# Changes to a helical minibinder against an ArsR-type domain

A phenylalanine near the target's C-terminus was the only aromatic residue in an otherwise aliphatic and polar site. The target was a bacterial HTH ArsR-type domain-containing protein, and the binder was a 63-residue miniprotein. All structures and binding effects here were computed; none were measured.

Target sequence: MENEQVQIEEKIDYSSADQERDIETASRSLKAMSHPLRLMILCKLGEGEFSVQDIVDNVGTSQSNISQHLAILRDKGILSARKDANKVFYKVSDFKTLKLIDMMREVFCSKHN

Starting binder: GPEEVERRHAELEKEFPRMDSLELARTILRLMNYGIKVAGNPRLRRATKRAILKAMERLAQVD

Co-folded model of the target and the binder:
């Protein structure tokens, strides 16, 4: 049997110009995720859509602080926002970003079976 | 074993200061794939999470 614990598998193989642009996008997304509160926000969001208050209730810091980090993630293209009446709802903006976030959640936000 | 993986992660971490943002991103993605693979092993998962966090911390500083 092969010893998998000594190998770091390379699962990402970008073999075209489109792949180069994808890695650049992933780099920007990963950079924006590199903050403890933003990681916690992304763990809460997953594939869902939540109001600012819902996120505050889960993450446990001030609404002002959470709103700042949500704005950073939106401005970087990671999240999209939708207004409904007097509430703002956030979700992950697209499939490629969601796929990256799902990888991170599997590692960090563990819902272990 | 887990000690060997921890040592390899530590060796990789010594390279982070020399990596540009794309190299760091590729490394983070590789480490995340590995972390998913070893999610059932707490020691390996913890060591891999630490390496990813270090790489992300460096990536945040690169520009």
């Amino acid at each position: 049997m092969e010893n998998e614990q000594v190998q770091i598998e390379e699962k990402i193989d970008y073999s075209s110009a489109d792949q180069e642009r994808d890695i650049e996008t992933a780099s920007r997304s990963l950079k924006a995720m590199s903050h403890p509160l933003r990681l916690m926000i992304l763990c809460k969001l997953g594939e869902g859509e939540f109001s600012v208050q819902d996120i505050v209730d889960n993450v446990g810091t001030s609404q002002s602080n959470i709103s700042q980090h949500l704005a950073i993630l939106r401005d970087k293209g990671i999240l999209s926002a939708r207004k409904d009446a007097n509430k703002v709802f956030y979700k992950v903006s697209d499939f490629k970003t969601l796929k990256l976030i799902d990888m991170m959640r599997e590692v960090f936000c563990s819902k272990h079976n | 074993g887990p000690e060997e993986v921890e040592r390899r992660h530590a060796e990789l971490e010594k390279e982070f200061p020399r990596m540009d943002s794309l190299e760091l991103a590729r490394t983070i993605l590789r480490l995340m794939n590995y972390g998913i693979k070893v999610a059932g092993n707490p020691r390996l998962r913890r060591a891999t999470k630490r390496a990813i966090l270090k790489a992300m911390e460096r990536l945040a500083q690169v520009d």

Each mutant was built on the reference, the best design up to that point, and compared with it. All changes were in the binder.

## 1. p.Leu22Tyr, p.Ile36Lys, p.Ala60Tyr

In helix 2, Leu22 lay against target Ile23 and Glu24, and Ile36 against target Met103 and Glu106. Ala60, in helix 3, grazed target Lys31 and Ser34. The reference was predicted to remain by far the better binder.

Tyr22 met target Glu20 and Ile23, and Tyr60 met target Ser34. Lys36 kept target Glu106 but lost Met103, perhaps because a charged side chain suited methionine poorly.

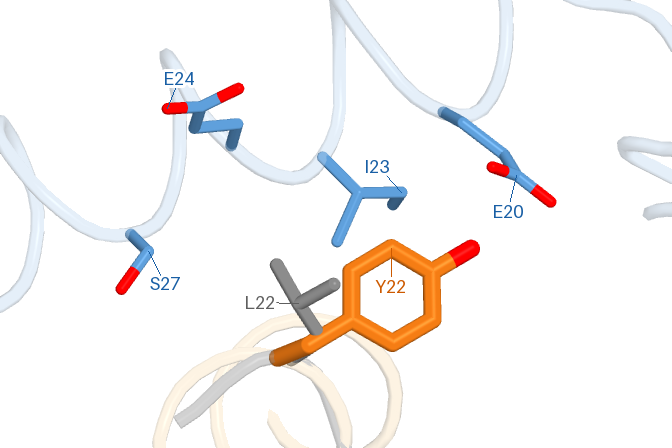
Close-up of p.Leu22Tyr with target Glu20, Ile23, Glu24 and Ser27 (old side chain gray, new one orange, target residues blue). Dashes in these pictures mark polar contacts in a single prediction; the description keeps to bonds found in a majority of the models.

## 2. p.Ile36Leu, p.Lys37Arg

Ile36 touched target Met103 and Glu106, while Lys37 formed a salt bridge with target Glu4. Introducing these changes lowered predicted affinity.

Leu36 kept both partners, but Arg37 found no lasting contact. The lost bridge or leucine's different branching may have been responsible.

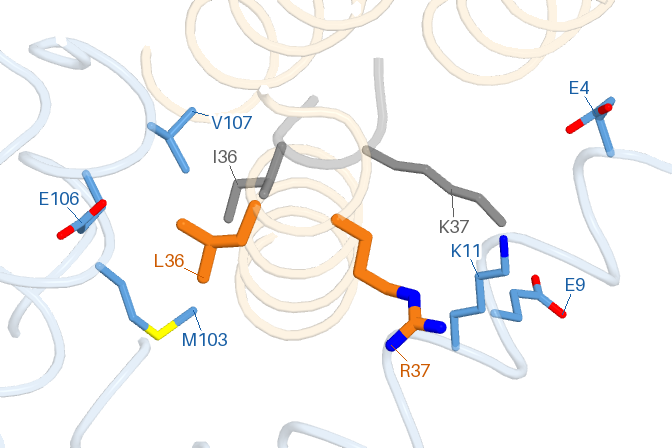
Close-up of p.Ile36Leu and p.Lys37Arg with target Glu4, Met103 and Glu106.

## 3. p.Lys37Arg, p.Leu53Tyr, p.Met56Ser

Lys37 paired with target Glu4, and helix 3's Leu53 rested on target Phe108. Met56 contacted target Met33 and Ser34, with a backbone hydrogen bond to the latter. The mutant was predicted to bind far less strongly than the reference.

No reliable pose emerged. Serine would have removed much of methionine's greasy bulk, and tyrosine might have crowded the target's phenylalanine.

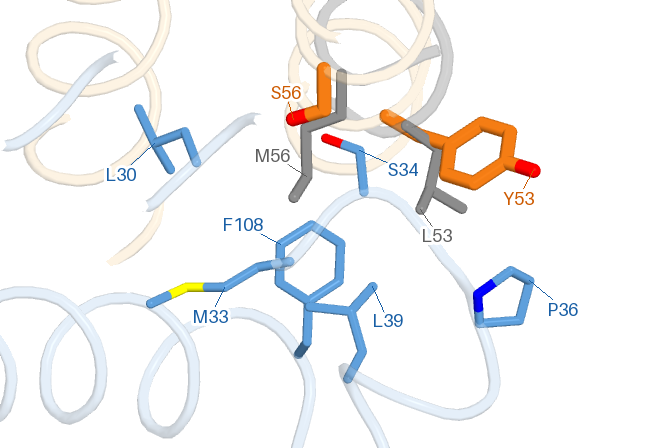
Close-up of p.Met56Ser and p.Leu53Tyr with target Met33, Ser34 and Phe108.

## 4. p.Leu29Phe, p.Met32Gln, p.Ile36Met

Along helix 2, Leu29 touched target Ile12, Leu30 and Met103; Met32 touched target Met103 and Met104; and Ile36 touched target Met103 and Glu106. Owing to these changes, the modelled complex weakened greatly.

Its geometry was uncertain. Altering this whole stripe around target Met103, with a polar amide at its center, plausibly spoiled the hydrophobic fit.

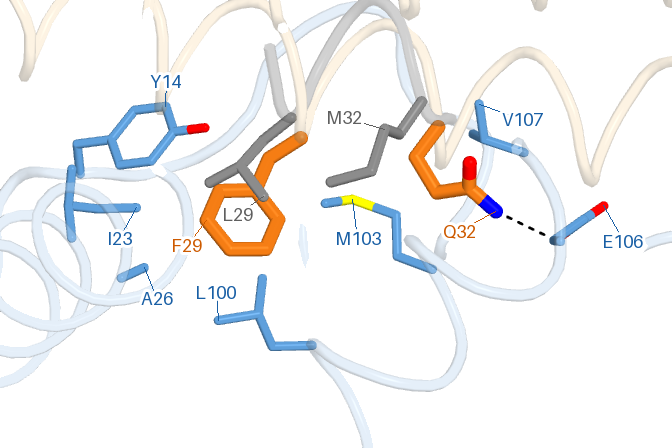
Close-up of p.Leu29Phe and p.Met32Gln with target Ala26, Leu100 and Met103.

## 5. p.Tyr34Thr, p.Leu59Phe

Tyr34 of helix 2 touched target Gln5, and Leu59 of helix 3 lay on target Leu30 and Lys31. With these changes, predicted affinity slipped.

Thr34 had no stable partner. Phe59 kept leucine's contacts, reached target Ser34 and made a backbone hydrogen bond to target Lys31, but Met56 lost its bond to target Ser34. The larger ring may have nudged helix 3.

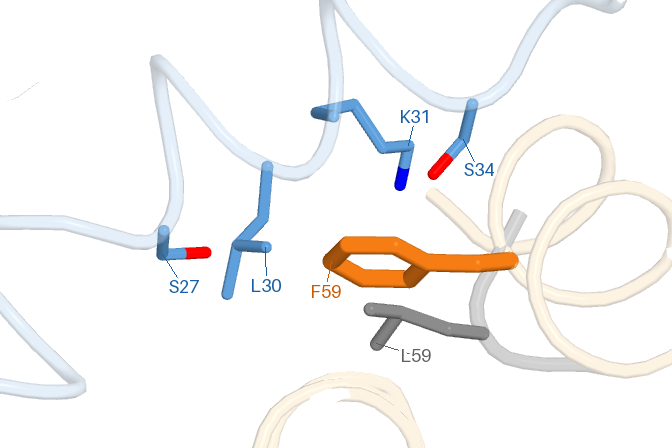
Close-up of p.Leu59Phe with target Leu30, Lys31 and Ser34.

## 6. p.Arg26Gln, p.Ile36Met

On helix 2, Arg26 leaned on target Ile23, and Ile36 on target Met103 and Glu106. The prediction was that these changes weakened binding sharply.

Both replacements kept the same partners, so the contacts did not explain the drop.

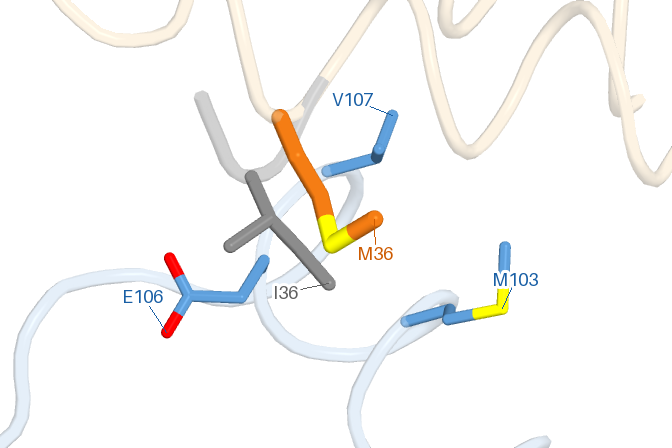
Close-up of p.Ile36Met with target Met103, Glu106 and Val107.

## 7. p.Val5Gln, p.Asn33Gln, p.Met56Thr

Val5, in helix 1, had no lasting target contact. Asn33, in helix 2, brushed target Ile12 and Met103, and Met56 engaged target Met33 and Ser34. The reference was expected to stay much the stronger binder.

Gln5 stayed clear of the target, and Gln33 settled on target Met103. Thr56 still touched target Ser34 but lost the hydrogen bond and target Met33. As in mutant 3, a short polar residue seemed a poor substitute for methionine.

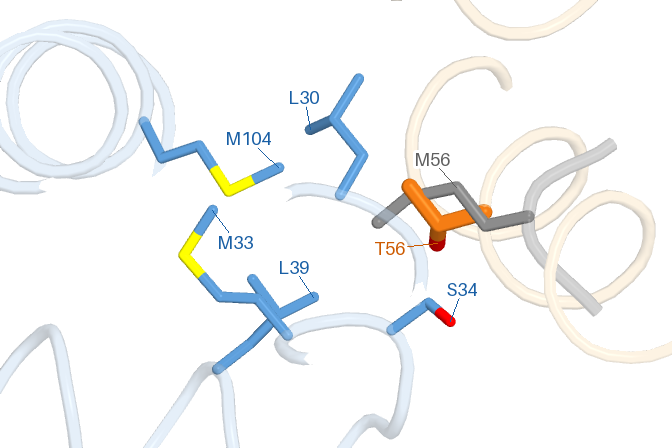
Close-up of p.Met56Thr with target Met33, Ser34 and Met104.

## 8. p.Pro2Asp, p.Met32Tyr, p.Ala60Asp

Pro2, in helix 1, had no regular target partner. Met32 sat on target Met103 and Met104, and Ala60 skimmed target Lys31 and Ser34. Introducing these changes greatly lowered computed affinity.

Asp2 remained unengaged, Asp60 met target Ser34, and Tyr32 extended its reach to target Val107 and Phe108. Burying tyrosine's hydroxyl, or placing helix-unfriendly aspartate at position 60, may have outweighed the wider contact.

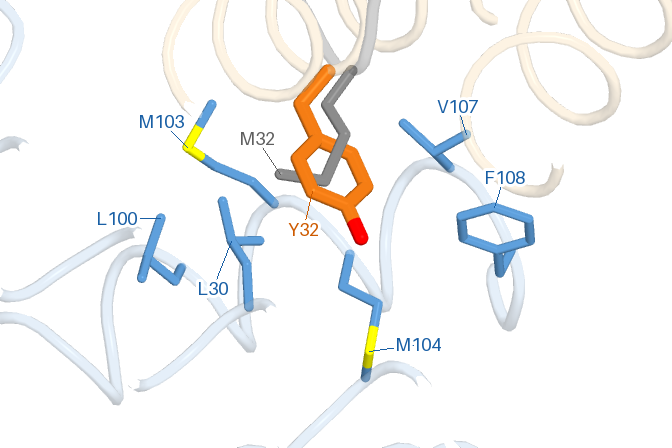
Close-up of p.Met32Tyr with target Met103, Met104, Val107 and Phe108.

## 9. p.Ile52Arg, p.Val62Ser

Ile52, in helix 3, pressed against target Phe108, while Val62, in the terminal loop, only grazed target Lys31. In the model, this mutant bound far less strongly than the reference.

It could not be placed reliably. Forcing a long, charged side chain into a hydrophobic junction seemed the likelier cause.

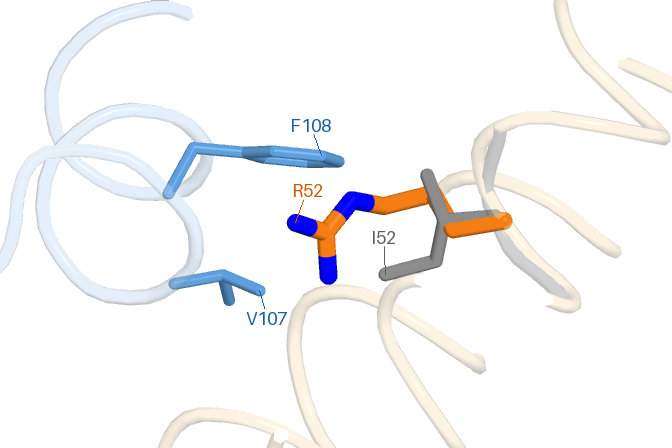
Close-up of p.Ile52Arg with target Val107 and Phe108, the mutant overlaid on the reference pose.

## 10. p.Leu29Arg, p.Tyr34Ser

Leu29 nestled among target Ile12, Leu30 and Met103, and Tyr34 touched target Gln5. Owing to these changes, the predicted complex weakened markedly.

Arg29 only brushed target Ala26 and Met103, and Ser34 of the binder had no lasting partner. Arginine probably fitted poorly on the nonpolar surface that leucine had covered.

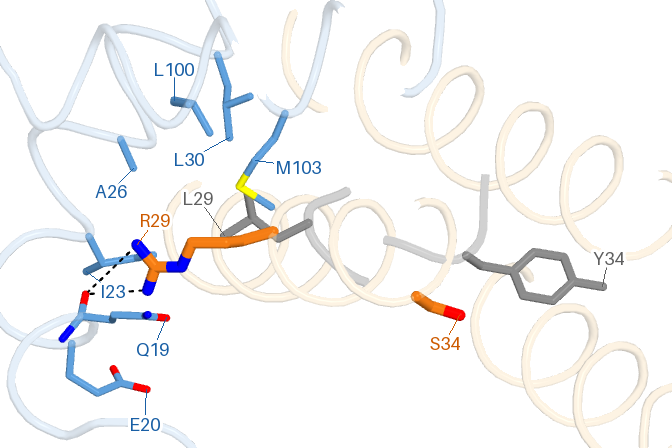
Close-up of p.Leu29Arg and p.Tyr34Ser with target Ala26, Leu30 and Met103.

## 11. p.Ala25Leu, p.Lys49Phe

Ala25, in helix 2, sat against target Ser27. Lys49, in helix 3, lay along target Val107 and Phe108. With these changes, expected affinity fell steeply.

No trustworthy pose was found. Leucine may have been too large for alanine's space, and phenylalanine lacked lysine's flexibility and charged tip.

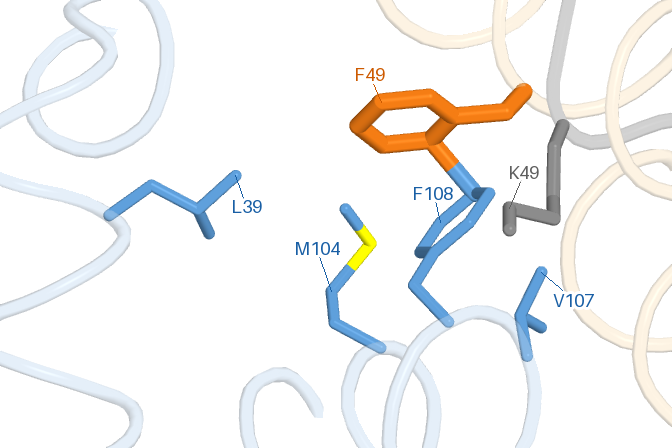
Close-up of p.Lys49Phe with target Met104, Val107 and Phe108.

## 12. p.Ser21Arg, p.Asn33Gln

Ser21, in helix 2, made a backbone hydrogen bond to target Ser27, and Asn33 lightly touched target Ile12 and Met103. The prediction was that these changes strengthened binding, and the mutant became the reference.

Arg21 formed a salt bridge with target Glu24 and both hydrogen-bonded to and lay against target Ser27, despite the like charge of target Arg28 nearby. The longer Gln33 reached target Met103, as in mutant 7. Either gain could have helped.

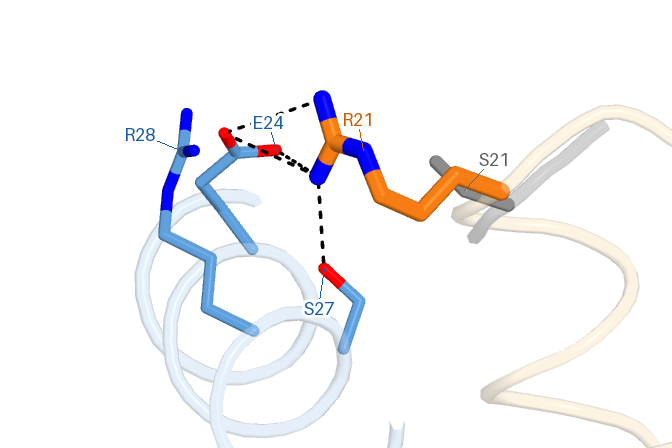
Close-up of p.Ser21Arg with target Glu24, Ser27 and Arg28.

## 13. p.Leu22Val, p.Arg30Pro, p.Arg45Leu

Leu22 touched target Ile23 and Glu24, while Arg30, also in helix 2, had no stable partner. Arg45, in helix 3, hydrogen-bonded to target Ser110 and the backbone of target Glu106 and Val107. The reference was predicted to be outperformed, and this mutant replaced it, keeping Arg21 and Gln33.

The new contacts were all faint: Val22 with target Ile23, Glu24 and Ser27, Pro30 with target Ile8, and Leu45 with target Val107 and Asn113. They did not account for the gain, especially as proline usually strains a helix.

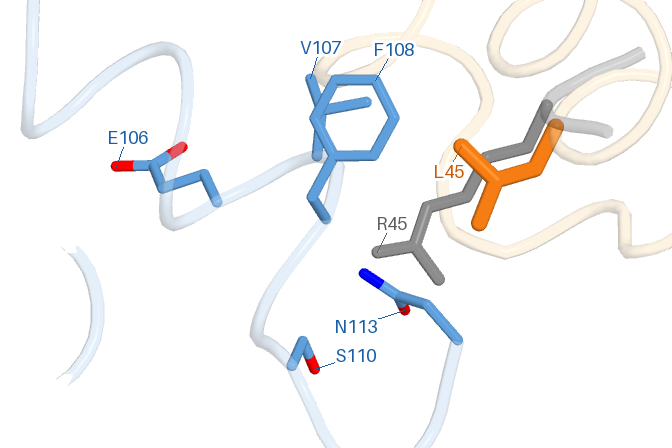
Close-up of p.Arg45Leu with target Glu106, Val107, Ser110 and Asn113.

## 14. p.Ala25Tyr, p.Tyr34Ala

Ala25 sat against target Ser27, and Tyr34 no longer had a steady partner. Introducing these changes lowered predicted affinity by a wide margin.

Ala34 was also unengaged. Tyr25 spread over target Ile23, Ala26, Ser27 and Leu30, but Arg26 lost target Ile23, and Leu29 traded target Leu30 for Met103. Together with mutant 11, this suggested that bulk at position 25 disturbed the fit.

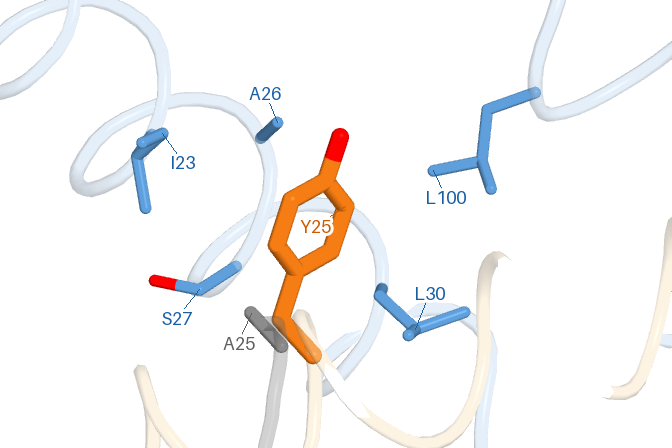
Close-up of p.Ala25Tyr with target Ile23, Ala26, Ser27 and Leu30.

## 15. p.Pro30Arg, p.Met32Tyr, p.Ala60Asp

Pro30 grazed target Ile8, Met32 rested on target Met103 and Met104, and Ala60 made a backbone hydrogen bond to target Lys31. The mutant was computed to bind much less strongly than the reference.

Arg30 found no partner, and Asp60 kept the bond. Tyr32 again reached target Val107 and Phe108, while Gln33 lost target Met103 and Arg26 lost target Ile23. The ring may have displaced helix 2, though it was never tried without p.Ala60Asp.

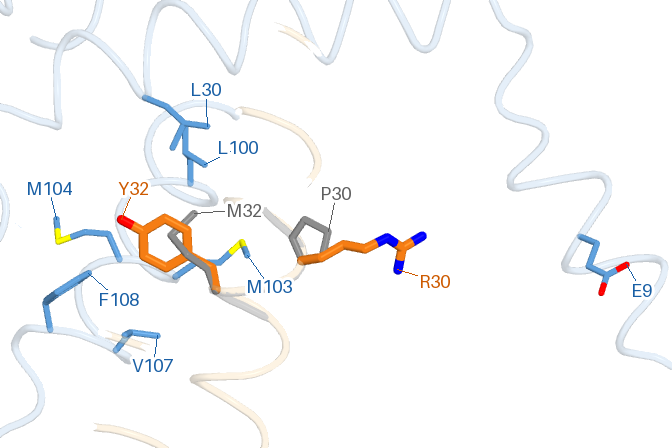
Close-up of p.Met32Tyr and p.Pro30Arg with target Met103, Met104, Val107 and Phe108.

## 16. p.Pro2Asp, p.Ile36Glu, p.Ala60Asp

Pro2 was unengaged, Ile36 touched target Met103 and Glu106, and Ala60 hydrogen-bonded to target Lys31. Owing to these changes, the modelled complex weakened severely.

Asp2 made no lasting contact, and Asp60 kept the bond and added target Ser34. Glu36 retained isoleucine's partners, but its negative charge beside target Glu106 was probably unfavorable.

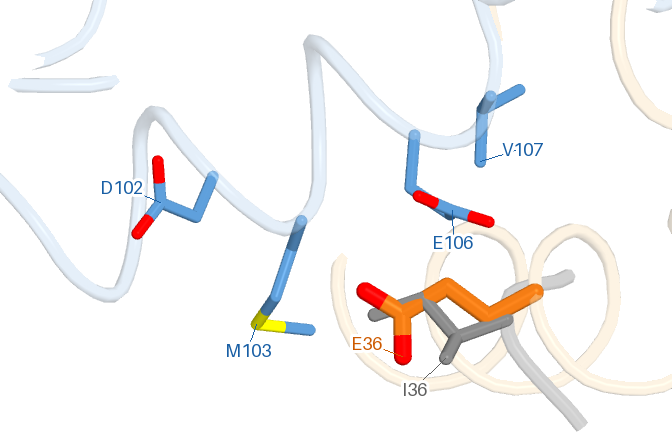
Close-up of p.Ile36Glu with target Asp102, Met103 and Glu106.

## 17. p.Gln33Asn, p.Lys49Leu

Gln33 lay on target Met103, and Lys49 on target Val107 and Phe108. With these changes, predicted affinity dropped sharply.

The pose shifted. Asn33 lost its contact, while Leu49 added target Met103 and Met104. Met32 lost target Met104, and Ile36 left its partners for target Lys99. A fully hydrophobic residue at position 49 may have encouraged a poorer register.

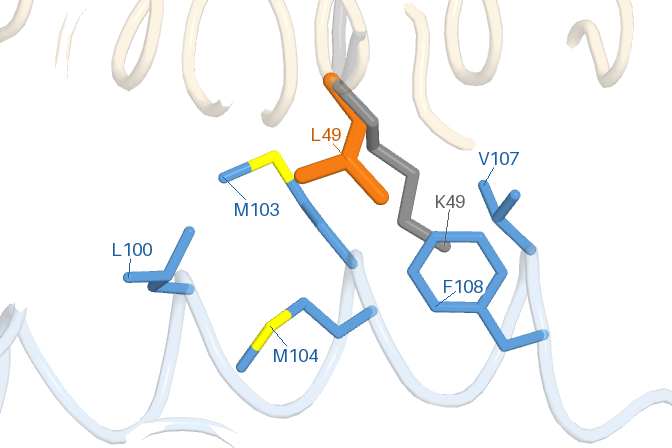
Close-up of p.Lys49Leu with target Met103, Met104, Val107 and Phe108, the old binder overlaid on the new pose.

## What the predictions favored

Mutant 13 was the best design overall, carrying p.Ser21Arg, p.Leu22Val, p.Arg30Pro, p.Asn33Gln and p.Arg45Leu. It had a confidently modelled interface and was predicted to bind far better than the starting design.

Final binder: GPEEVERRHAELEKEFPRMDRVELARTILPLMQYGIKVAGNPRLLRATKRAILKAMERLAQVD

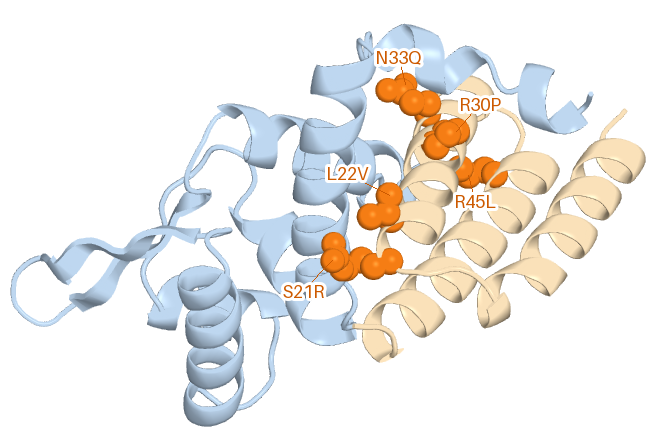
The final complex, with the target pale blue, the binder pale orange and side chains that differ from the start as orange spheres.

Because changes always came in groups, each positional preference was an inference. The predictions favored medium-sized, nonaromatic hydrophobic side chains at the core. On helix 2, Ile28 and Leu29 covered target Leu30, while Met32 and Ile36 covered target Met103. On helix 3, Ile52 and Leu53 held target Phe108, Met56 reached target Met33 and Ser34, and Leu59 lay on target Leu30 and Lys31.

Around that core, they favored a small Ala25 against target Ser27 and long polar side chains: Arg21 by target Glu24, Arg26 on target Ile23, Gln33 on target Met103 and Lys49 along target Val107 and Phe108. Binder positions 59, 60 and 62 added backbone hydrogen bonds to target Lys31.

The predictions argued against charge at binder positions 29, 36 and 52, short polar residues at 56, bulk at 25, hydrophobic replacements at 49 and aspartate at 60. Every mutant that introduced an aromatic ring fared worse, even when the ring touched more of the target.